# Designing an antibody against a HigA antitoxin

The target is a HigA family addiction module antitoxin from Comamonadaceae, or possibly one domain of it. The binder is an antibody Fv.

Target sequence: MTALHTPPHPGEVLREYLPVDMSVTEVALRIGVSRQAFSKLLNGKAGVSAEMACRLASALQTRAEFWLSLQQAFDLWQVRQSGLPKVQRLAGLAKQ

Starting design: VH: QVQLVQSGAELKKPGASVKLSCKASGYTARYYFVSWVKQATGQGLEWIGEIFPPIDLTYYNEKFKGRATLTADKSTSTAYMELRSLRSEDSAVYFCAREEFPDRSDIWGTGTTVTVSS VL: DIQMTQSPSSLSASVGDRVTITCKASDHIYDVLAWYQQKPGQAPRLLISGASDLQTGVPSRFSGSGTGKDYTLTISSLQPEDFATYYCQQGFSSPLTFGGGTKVEIK

Here is the predicted structure of the unmutated complex.
Amino acid sequence: MTALHTPPHPGEVLREYLPVDMSVTEVALRIGVSRQAFSKLLNGKAGVSAEMACRLASALQTRAEFWLSLQQAFDLWQVRQSGLPKVQRLAGLAKQ
Amino acid sequence: QVQLVQSGAELKKPGASVKLSCKASGYTARYYFVSWVKQATGQGLEWIGEIFPPIDLTYYNEKFKGRATLTADKSTSTAYMELRSLRSEDSAVYFCAREEFPDRSDIWGTGTTVTVSS
Amino acid sequence: DIQMTQSPSSLSASVGDRVTITCKASDHIYDVLAWYQQKPGQAPRLLISGASDLQTGVPSRFSGSGTGKDYTLTISSLQPEDFATYYCQQGFSSPLTFGGGTKVEIK
Repeated sequence: MTALHTPPHPGEVLREYLPVDMSVTEVALRIGVSRQAFSKLLNGKAGVSAEMACRLASALQTRAEFWLSLQQAFDLWQVRQSGLPKVQRLAGLAKQ
Repeated sequence: QVQLVQSGAELKKPGASVKLSCKASGYTARYYFVSWVKQATGQGLEWIGEIFPPIDLTYYNEKFKGRATLTADKSTSTAYMELRSLRSEDSAVYFCAREEFPDRSDIWGTGTTVTVSS
Repeated sequence: DIQMTQSPSSLSASVGDRVTITCKASDHIYDVLAWYQQKPGQAPRLLISGASDLQTGVPSRFSGSGTGKDYTLTISSLQPEDFATYYCQQGFSSPLTFGGGTKVEIK
């Protein structure tokens, strides 16, 4: 009934995929990243890079594109919430 | 235990559309994928696409050239696949499958047979 | 698109034989690879995910190996109930793609 109105940060979705009995430190080690970098992602303090997307794809057996798509949806939503200043069209600028 | 119940067999004429359903029963995770797979008689498996219902994120096999549309109704735990402009080559069994932690598609429906004939 | 070339397309073997099926991806898939078993009239059954992770309830005679582009499913001692068609699937990049399948027949 109620549609999802706010796309989740990739870290929120990722937290649902992690084994419940495995520490953040152990997950980070298996993925091959620092605990600090991984914790920032889980807490919504950092986004998903292309390299992280590939690591998550292997670790969780997802497509790599999924994590980037989540990041895209969240980032576009954030811009809509903060507003976009008026932007001039490029049509008609290059005459001569 | 999650089970996927698929809609019944369809007999269609070329040019028609069909909308197949795939309903999950039992407990389900908040975040999951539903994928759709075609298998014509005596042929292999062919991925059509998948949907991530929480944000209606869809991925399609270009081979279906925009003829397929995947949707989901989260309130009824039902996913749908509509295939338009049916051709005889679309005669096949269509499976839905659900991807859960941390595995690929480990829960499959029993399939829906679609027959397209003049 | 990432193509999955599976071989052989069919084979016949005796009960107790070691059977090996291979899949070659046209590009790196980072071990995002699954093996399925399908018997006539049934939906596919997931055997292995992550190239080598055996699913719960799947007999230990099944194993998967490989990395990069080259992957192998092995049945160490073929049983009568293993008559089926086997498929690999890469799940790394859209469109997801299956191998062409390997039909295993028991002599």

Numbering is sequential along each chain, without an antibody numbering scheme. The target's site joins two stretches. One carries acidic Glu12 and Glu16 alongside Val13 and Tyr17. The other runs from a helix bearing Cys54 and Ala57, through a loop containing Gln61 and Arg63, into a helix bearing Phe66 and Leu70.

Every structure and effect on binding described here is a computational prediction, not a measurement. Each mutant is compared with the template, the best design so far.

## 1. Light-chain Phe92→Tyr

Light-chain Phe92 rests against target Cys54, Ala57 and Ala64, and shares a backbone hydrogen bond with Ala64. Adding a hydroxyl leaves predicted binding about the same, so the template stays. Tyrosine keeps only the Ala64 packing, yet seems an adequate aromatic substitute.

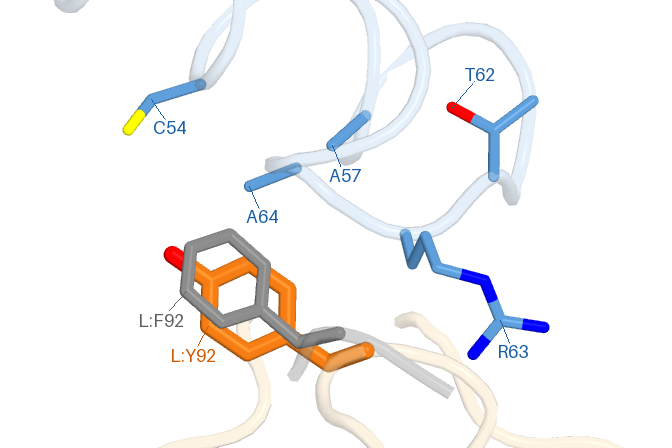
Light-chain Phe92→Tyr, with the old side chain gray, the new one orange, and target residues including Cys54, Ala57 and Ala64 blue. In every panel, a dashed line is a polar contact in that particular model; some don't hold up in repeat predictions, and the text doesn't count them.

## 2. Light-chain Asp31→Asn

Light-chain Asp31 hydrogen-bonds to target Gln61 through its own backbone. Predicted binding hardly changes, and the template is kept. The pose shifts and asparagine has no steady contact; new heavy-chain packing on target Pro8, Glu12 and Ser69 may offset the losses.

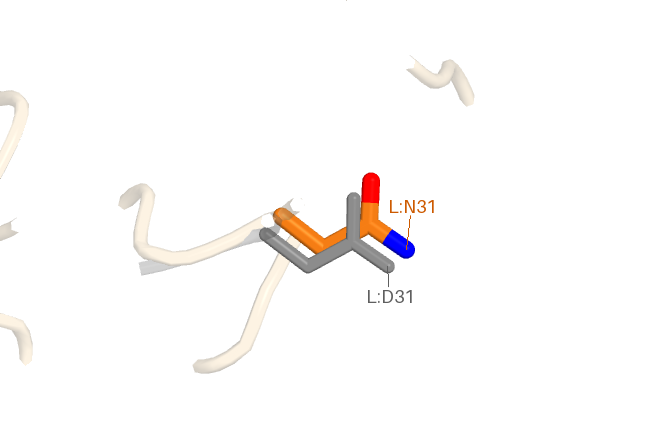
Light-chain Asp31→Asn, with the template overlaid on the new pose and no target residue near enough to draw.

## 3. Heavy-chain Pro54→Leu / light-chain Val32→Thr

Heavy-chain Pro54 has no steady contact, while light-chain Val32 lies against target Ala57 and Gln61. The pair is predicted to diminish binding sharply and is dropped. No reliable pose emerges, so contacts cannot explain the loss or assign it to either mutation.

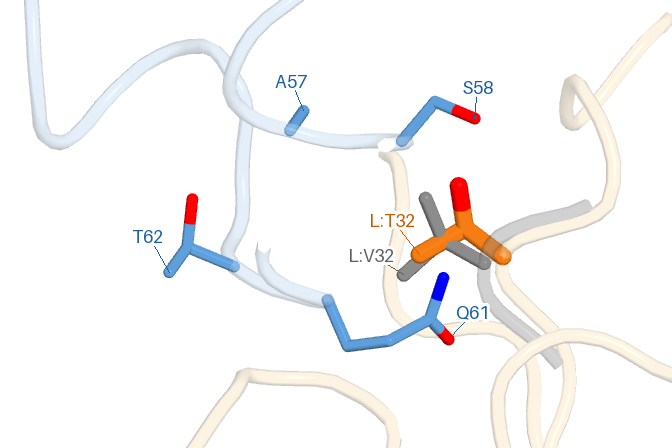
Light-chain Val32→Thr, overlaid on the template's pose beside target Ala57, Ser58 and Gln61.

## 4. Light-chain Phe92→Tyr / Ser94→Arg

Light-chain Phe92 covers the target's Cys54, Ala57 and Ala64. Light-chain Ser94 hydrogen-bonds to target Arg63 and, through its backbone, Glu65. Predicted binding diminishes greatly, and the template stands.

The complex cannot be placed with confidence. Since the tyrosine alone was tolerated, suspicion falls on the arginine, whose positive charge may repel target Arg63.

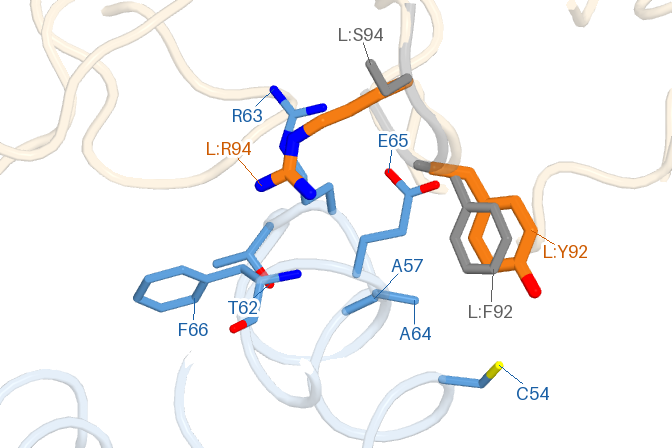
Light-chain Phe92→Tyr / Ser94→Arg, overlaid on the template's pose near target Arg63, Ala64 and Glu65.

## 5. Heavy-chain Ala29→Ser / Ser105→Gly

Neither original residue touches the target consistently. Together, the mutations are predicted to boost binding, and this mutant becomes the template. The new serine only grazes target Glu16, and the glycine makes no steady contact, so the contacts leave the gain unexplained.

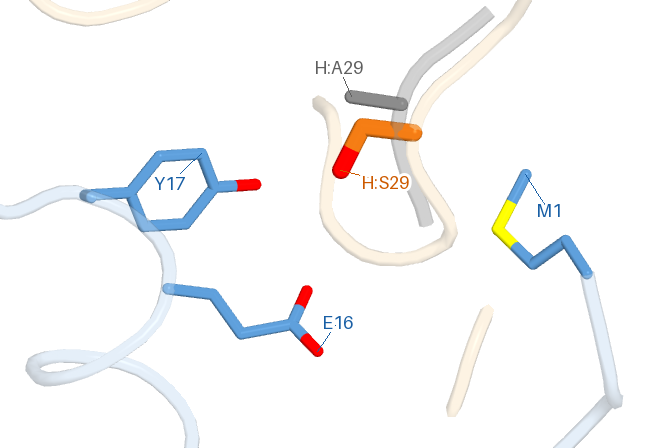
Heavy-chain Ala29→Ser near target Met1, Glu16 and Tyr17.

## 6. Heavy-chain Phe33→Leu

Heavy-chain Phe33 leans on target Phe66. Leucine is predicted to boost binding and is carried forward.

It keeps that contact, while heavy-chain Phe52 now reaches target Val13, and a hydrogen bond to target Glu65 passes from light-chain Ser94 to Ser93. A smaller hydrophobic side chain may let the surrounding loops settle more closely.

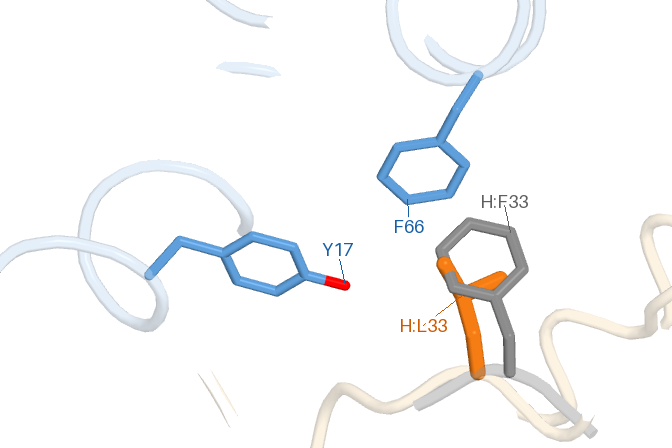
Heavy-chain Phe33→Leu with target Tyr17 and Phe66.

## 7. Heavy-chain Glu99→Lys / heavy-chain Arg104→Leu / light-chain Ser49→Tyr

In this template, neither heavy-chain residue has a steady contact, and light-chain Ser49 just brushes target Gln61. The combination brings a predicted boost in binding, and all three mutations enter the template.

The lysine hydrogen-bonds to the backbone of target Gln61, the leucine nestles against target Leu60 and Gln61, and the tyrosine remains peripheral. The new contacts plausibly outweigh a lost bond between light-chain Leu33 and target Gln61, though no single mutation can be credited.

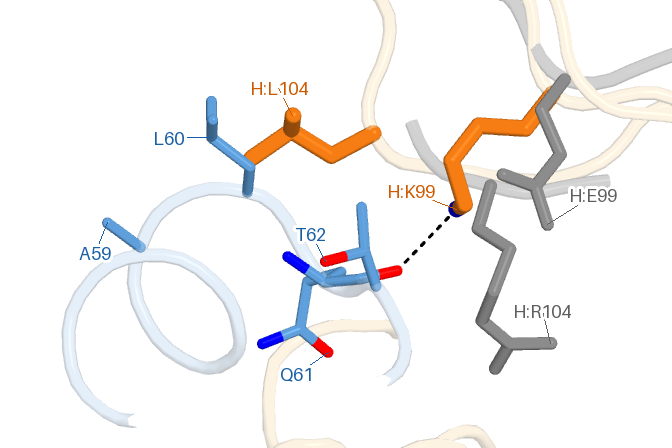
Heavy-chain Glu99→Lys / Arg104→Leu beside target Leu60 and Gln61.

## 8. Heavy-chain Leu33→Ile / light-chain Phe92→Thr / light-chain Leu96→Tyr

Heavy-chain Leu33 meets target Phe66, light-chain Leu96 meets target Arg63, and light-chain Phe92 covers the patch around target Ala57. Predicted binding diminishes steeply, so none of the mutations is kept.

Isoleucine and tyrosine retain their partners, but threonine loses both the ring's packing and the backbone bond to target Ala64. Bonds to target Ser58 and Gln61 also disappear. Removing the ring is a likely cause, although it is not isolated here.

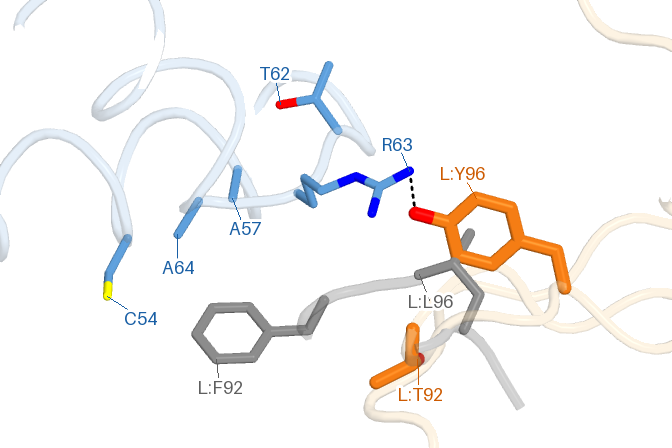
Light-chain Phe92→Thr / Leu96→Tyr with target Cys54, Ala57, Arg63 and Ala64.

## 9. Heavy-chain Pro53→Ser / heavy-chain Leu57→Met / light-chain Ser94→Trp

Heavy-chain Pro53 has no steady partner, heavy-chain Leu57 touches target Phe66 and Ser69, and light-chain Ser94 bonds to target Arg63 and Glu65. Binding is predicted to hold level, leaving the template unchanged.

Methionine adds target Leu70. Tryptophan spreads over target Arg63, Glu65 and Phe66 but gives up the hydrogen bond to Arg63, which also loses heavy-chain Tyr59's packing. These trades may cancel. Room for tryptophan also suggests that charge mattered more than bulk in mutant 4.

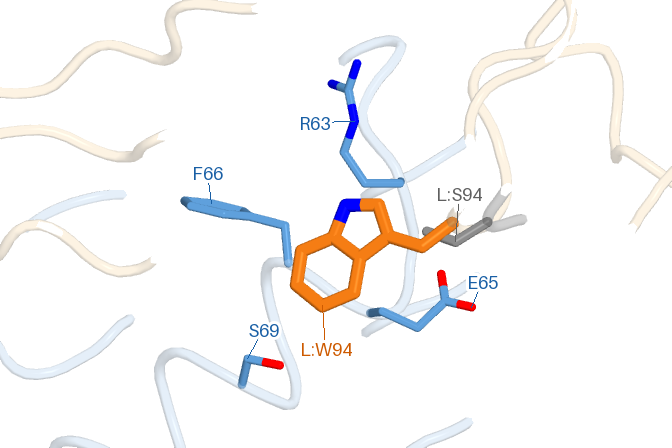
Light-chain Ser94→Trp beside target Arg63, Glu65 and Phe66.

## 10. Heavy-chain Pro102→Leu / light-chain Asp31→Asn / light-chain Phe92→Asn

Heavy-chain Pro102 skims target Tyr17 and Leu18, light-chain Asp31 bonds to target Gln61, and light-chain Phe92 occupies its nonpolar patch. These mutations are predicted to diminish binding and are set aside.

Light-chain Asn31 keeps the backbone bond, but the leucine has no steady contact, and light-chain Asn92 only grazes target Arg63 and Glu65. Heavy-chain Lys99 and light-chain Gly91 lose their hydrogen bonds to the target loop. The missing ring is again a suspect.

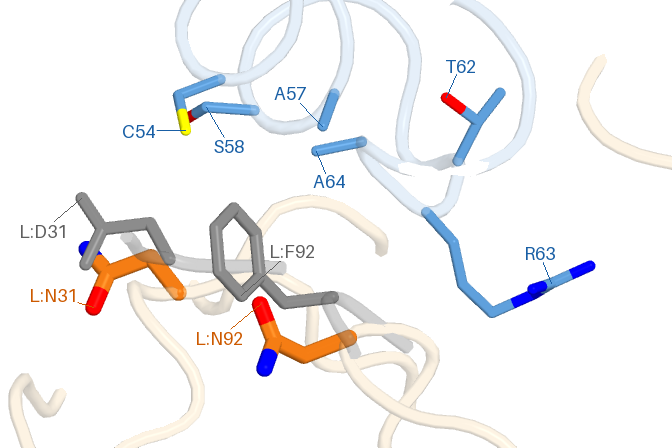
Light-chain Phe92→Asn / Asp31→Asn near target Cys54, Ala57, Ser58 and Ala64.

## 11. Heavy-chain Tyr32→Pro

Heavy-chain Tyr32 makes no lasting target contact. Proline is predicted to boost binding and joins the template.

It has no steady contact either, but the backbone of neighboring heavy-chain Tyr31 now hydrogen-bonds to target Tyr17, and heavy-chain Leu57 reaches target Leu70. Proline restricts backbone rotation and may hold the loop in a shape that suits the site.

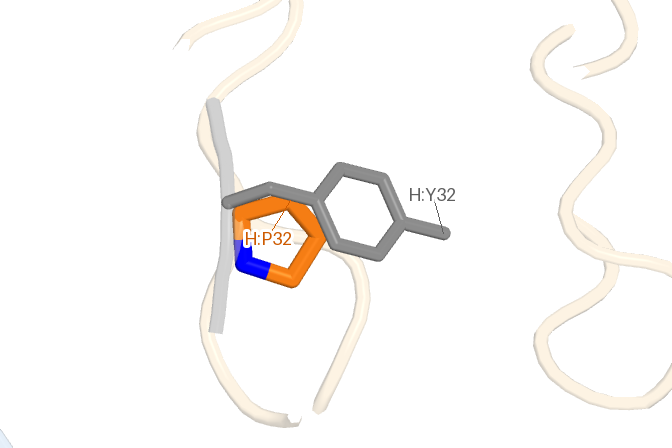
Heavy-chain Tyr32→Pro, with no target residue close enough to show.

## 12. Heavy-chain Glu50→Arg / Tyr59→Arg

Both original residues engage target Arg63, the glutamate through a salt bridge and the tyrosine through packing. The pair is predicted to diminish binding severely and is discarded. There is no dependable pose to inspect, but replacing that arginine's partners with positive charges probably turns attraction into repulsion.

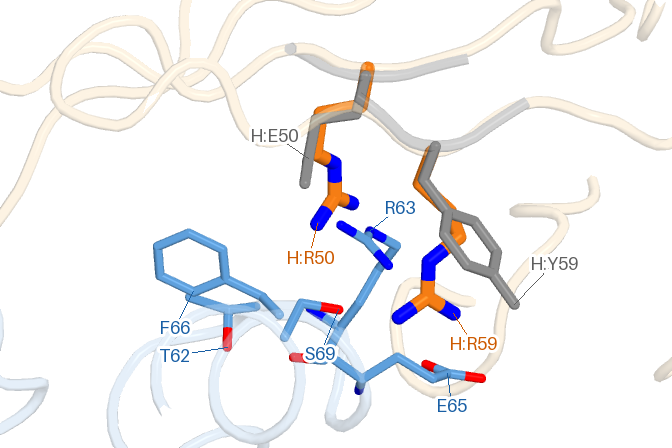
Heavy-chain Glu50→Arg / Tyr59→Arg, overlaid on the template's pose near target Arg63, Glu65 and Phe66.

## 13. Heavy-chain Leu104→Met

Heavy-chain Leu104 sits against target Leu60 and Gln61. Methionine makes little difference to predicted binding, so leucine stays. Only the Leu60 contact survives, suggesting that either hydrophobic side chain can serve.

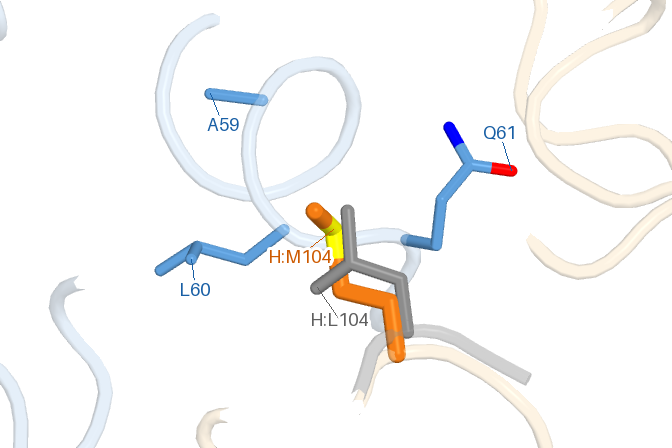
Heavy-chain Leu104→Met with target Ala59, Leu60 and Gln61.

## 14. Heavy-chain Tyr31→Arg / heavy-chain Lys99→Leu / light-chain Gly91→Asp

Heavy-chain Tyr31 lies among target Pro8, Glu12, Val13, Glu16 and Tyr17. Heavy-chain Lys99 and light-chain Gly91 bond to the target backbone at Gln61 and Arg63, respectively. Predicted binding is greatly diminished, and the template is retained.

The aspartate gains a salt bridge with target Arg63. However, the new arginine keeps only Tyr17 of the tyrosine's partners, while bonding to target Leu60's backbone, and leucine cannot replace lysine's hydrogen bond. Heavy-chain Arg30 also loses its salt bridge to target Glu12. Together, the losses apparently outweigh the gains.

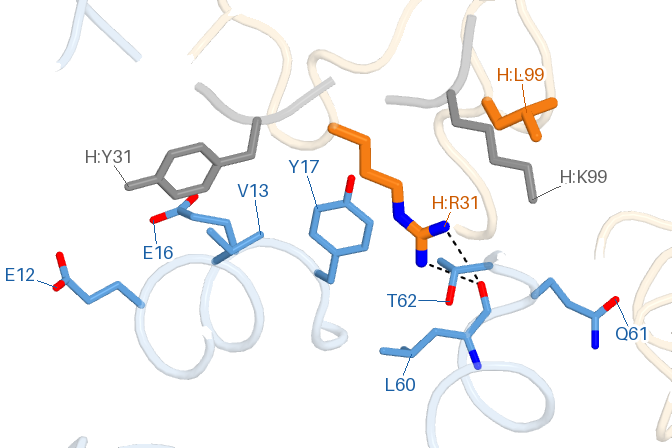
Heavy-chain Tyr31→Arg / Lys99→Leu with target Glu12, Tyr17, Leu60 and Gln61.

## 15. Heavy-chain Pro54→Asp

The backbone of heavy-chain Pro54 now hydrogen-bonds to target His5. With aspartate, predicted binding is essentially unchanged, and proline remains. The new residue merely brushes target Pro8, while target Glu12 loses a salt bridge and some packing, so these contacts seem dispensable here.

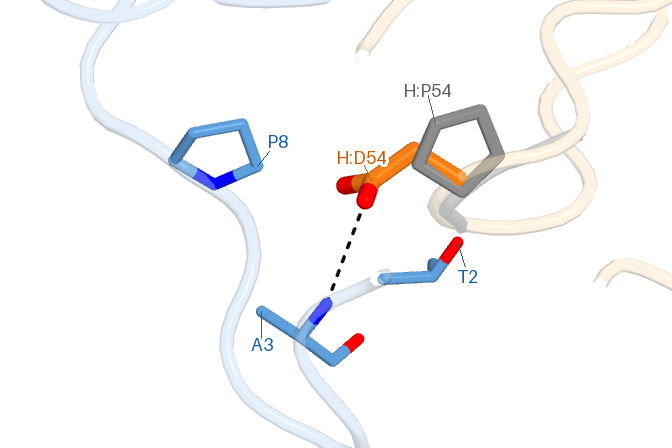
Heavy-chain Pro54→Asp near target Thr2, Ala3 and Pro8.

## What this target wants

The best design is mutant 11, predicted to bind far better than the start, with a confidently modelled interface. It carries heavy-chain Ala29→Ser / Tyr32→Pro / Phe33→Leu / Glu99→Lys / Arg104→Leu / Ser105→Gly and light-chain Ser49→Tyr.

Final design: VH: QVQLVQSGAELKKPGASVKLSCKASGYTSRYPLVSWVKQATGQGLEWIGEIFPPIDLTYYNEKFKGRATLTADKSTSTAYMELRSLRSEDSAVYFCARKEFPDLGDIWGTGTTVTVSS VL: DIQMTQSPSSLSASVGDRVTITCKASDHIYDVLAWYQQKPGQAPRLLIYGASDLQTGVPSRFSGSGTGKDYTLTISSLQPEDFATYYCQQGFSSPLTFGGGTKVEIK

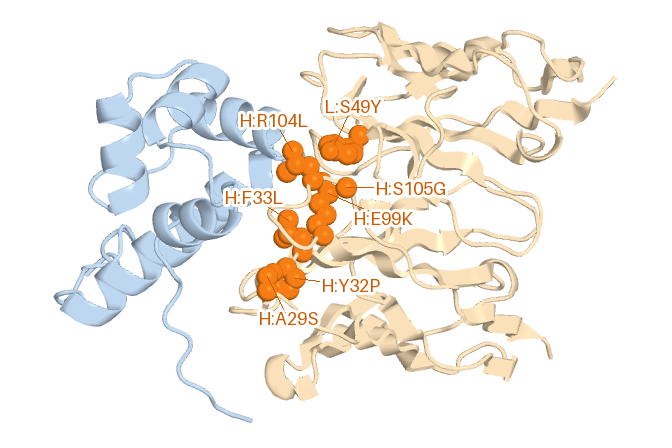
The final complex, with the target pale blue, the binder pale orange, and side chains that differ from the start as orange spheres.

The predictions favor an aromatic residue on each stretch of the site: heavy-chain Tyr31 against target Val13 and Tyr17, and phenylalanine or tyrosine at light-chain 92 beside target Ala64. They also favor proline at heavy-chain 32, probably for loop shape, and leucine at heavy-chain 33 against target Phe66.

Around target Leu60 and Gln61, the preferred combination includes a hydrogen-bonding lysine at heavy-chain 99 and leucine or methionine at heavy-chain 104. Target Arg63 is held by acidic heavy-chain Glu50, surrounding packing and light-chain hydrogen bonds.

The changes to avoid are inferred from combined mutations, so they are less certain. The predictions disfavor positive charge near target Arg63, small polar residues at light-chain 92, losing heavy-chain Tyr31 and Lys99 together, and pairing heavy-chain Leu54 with light-chain Thr32.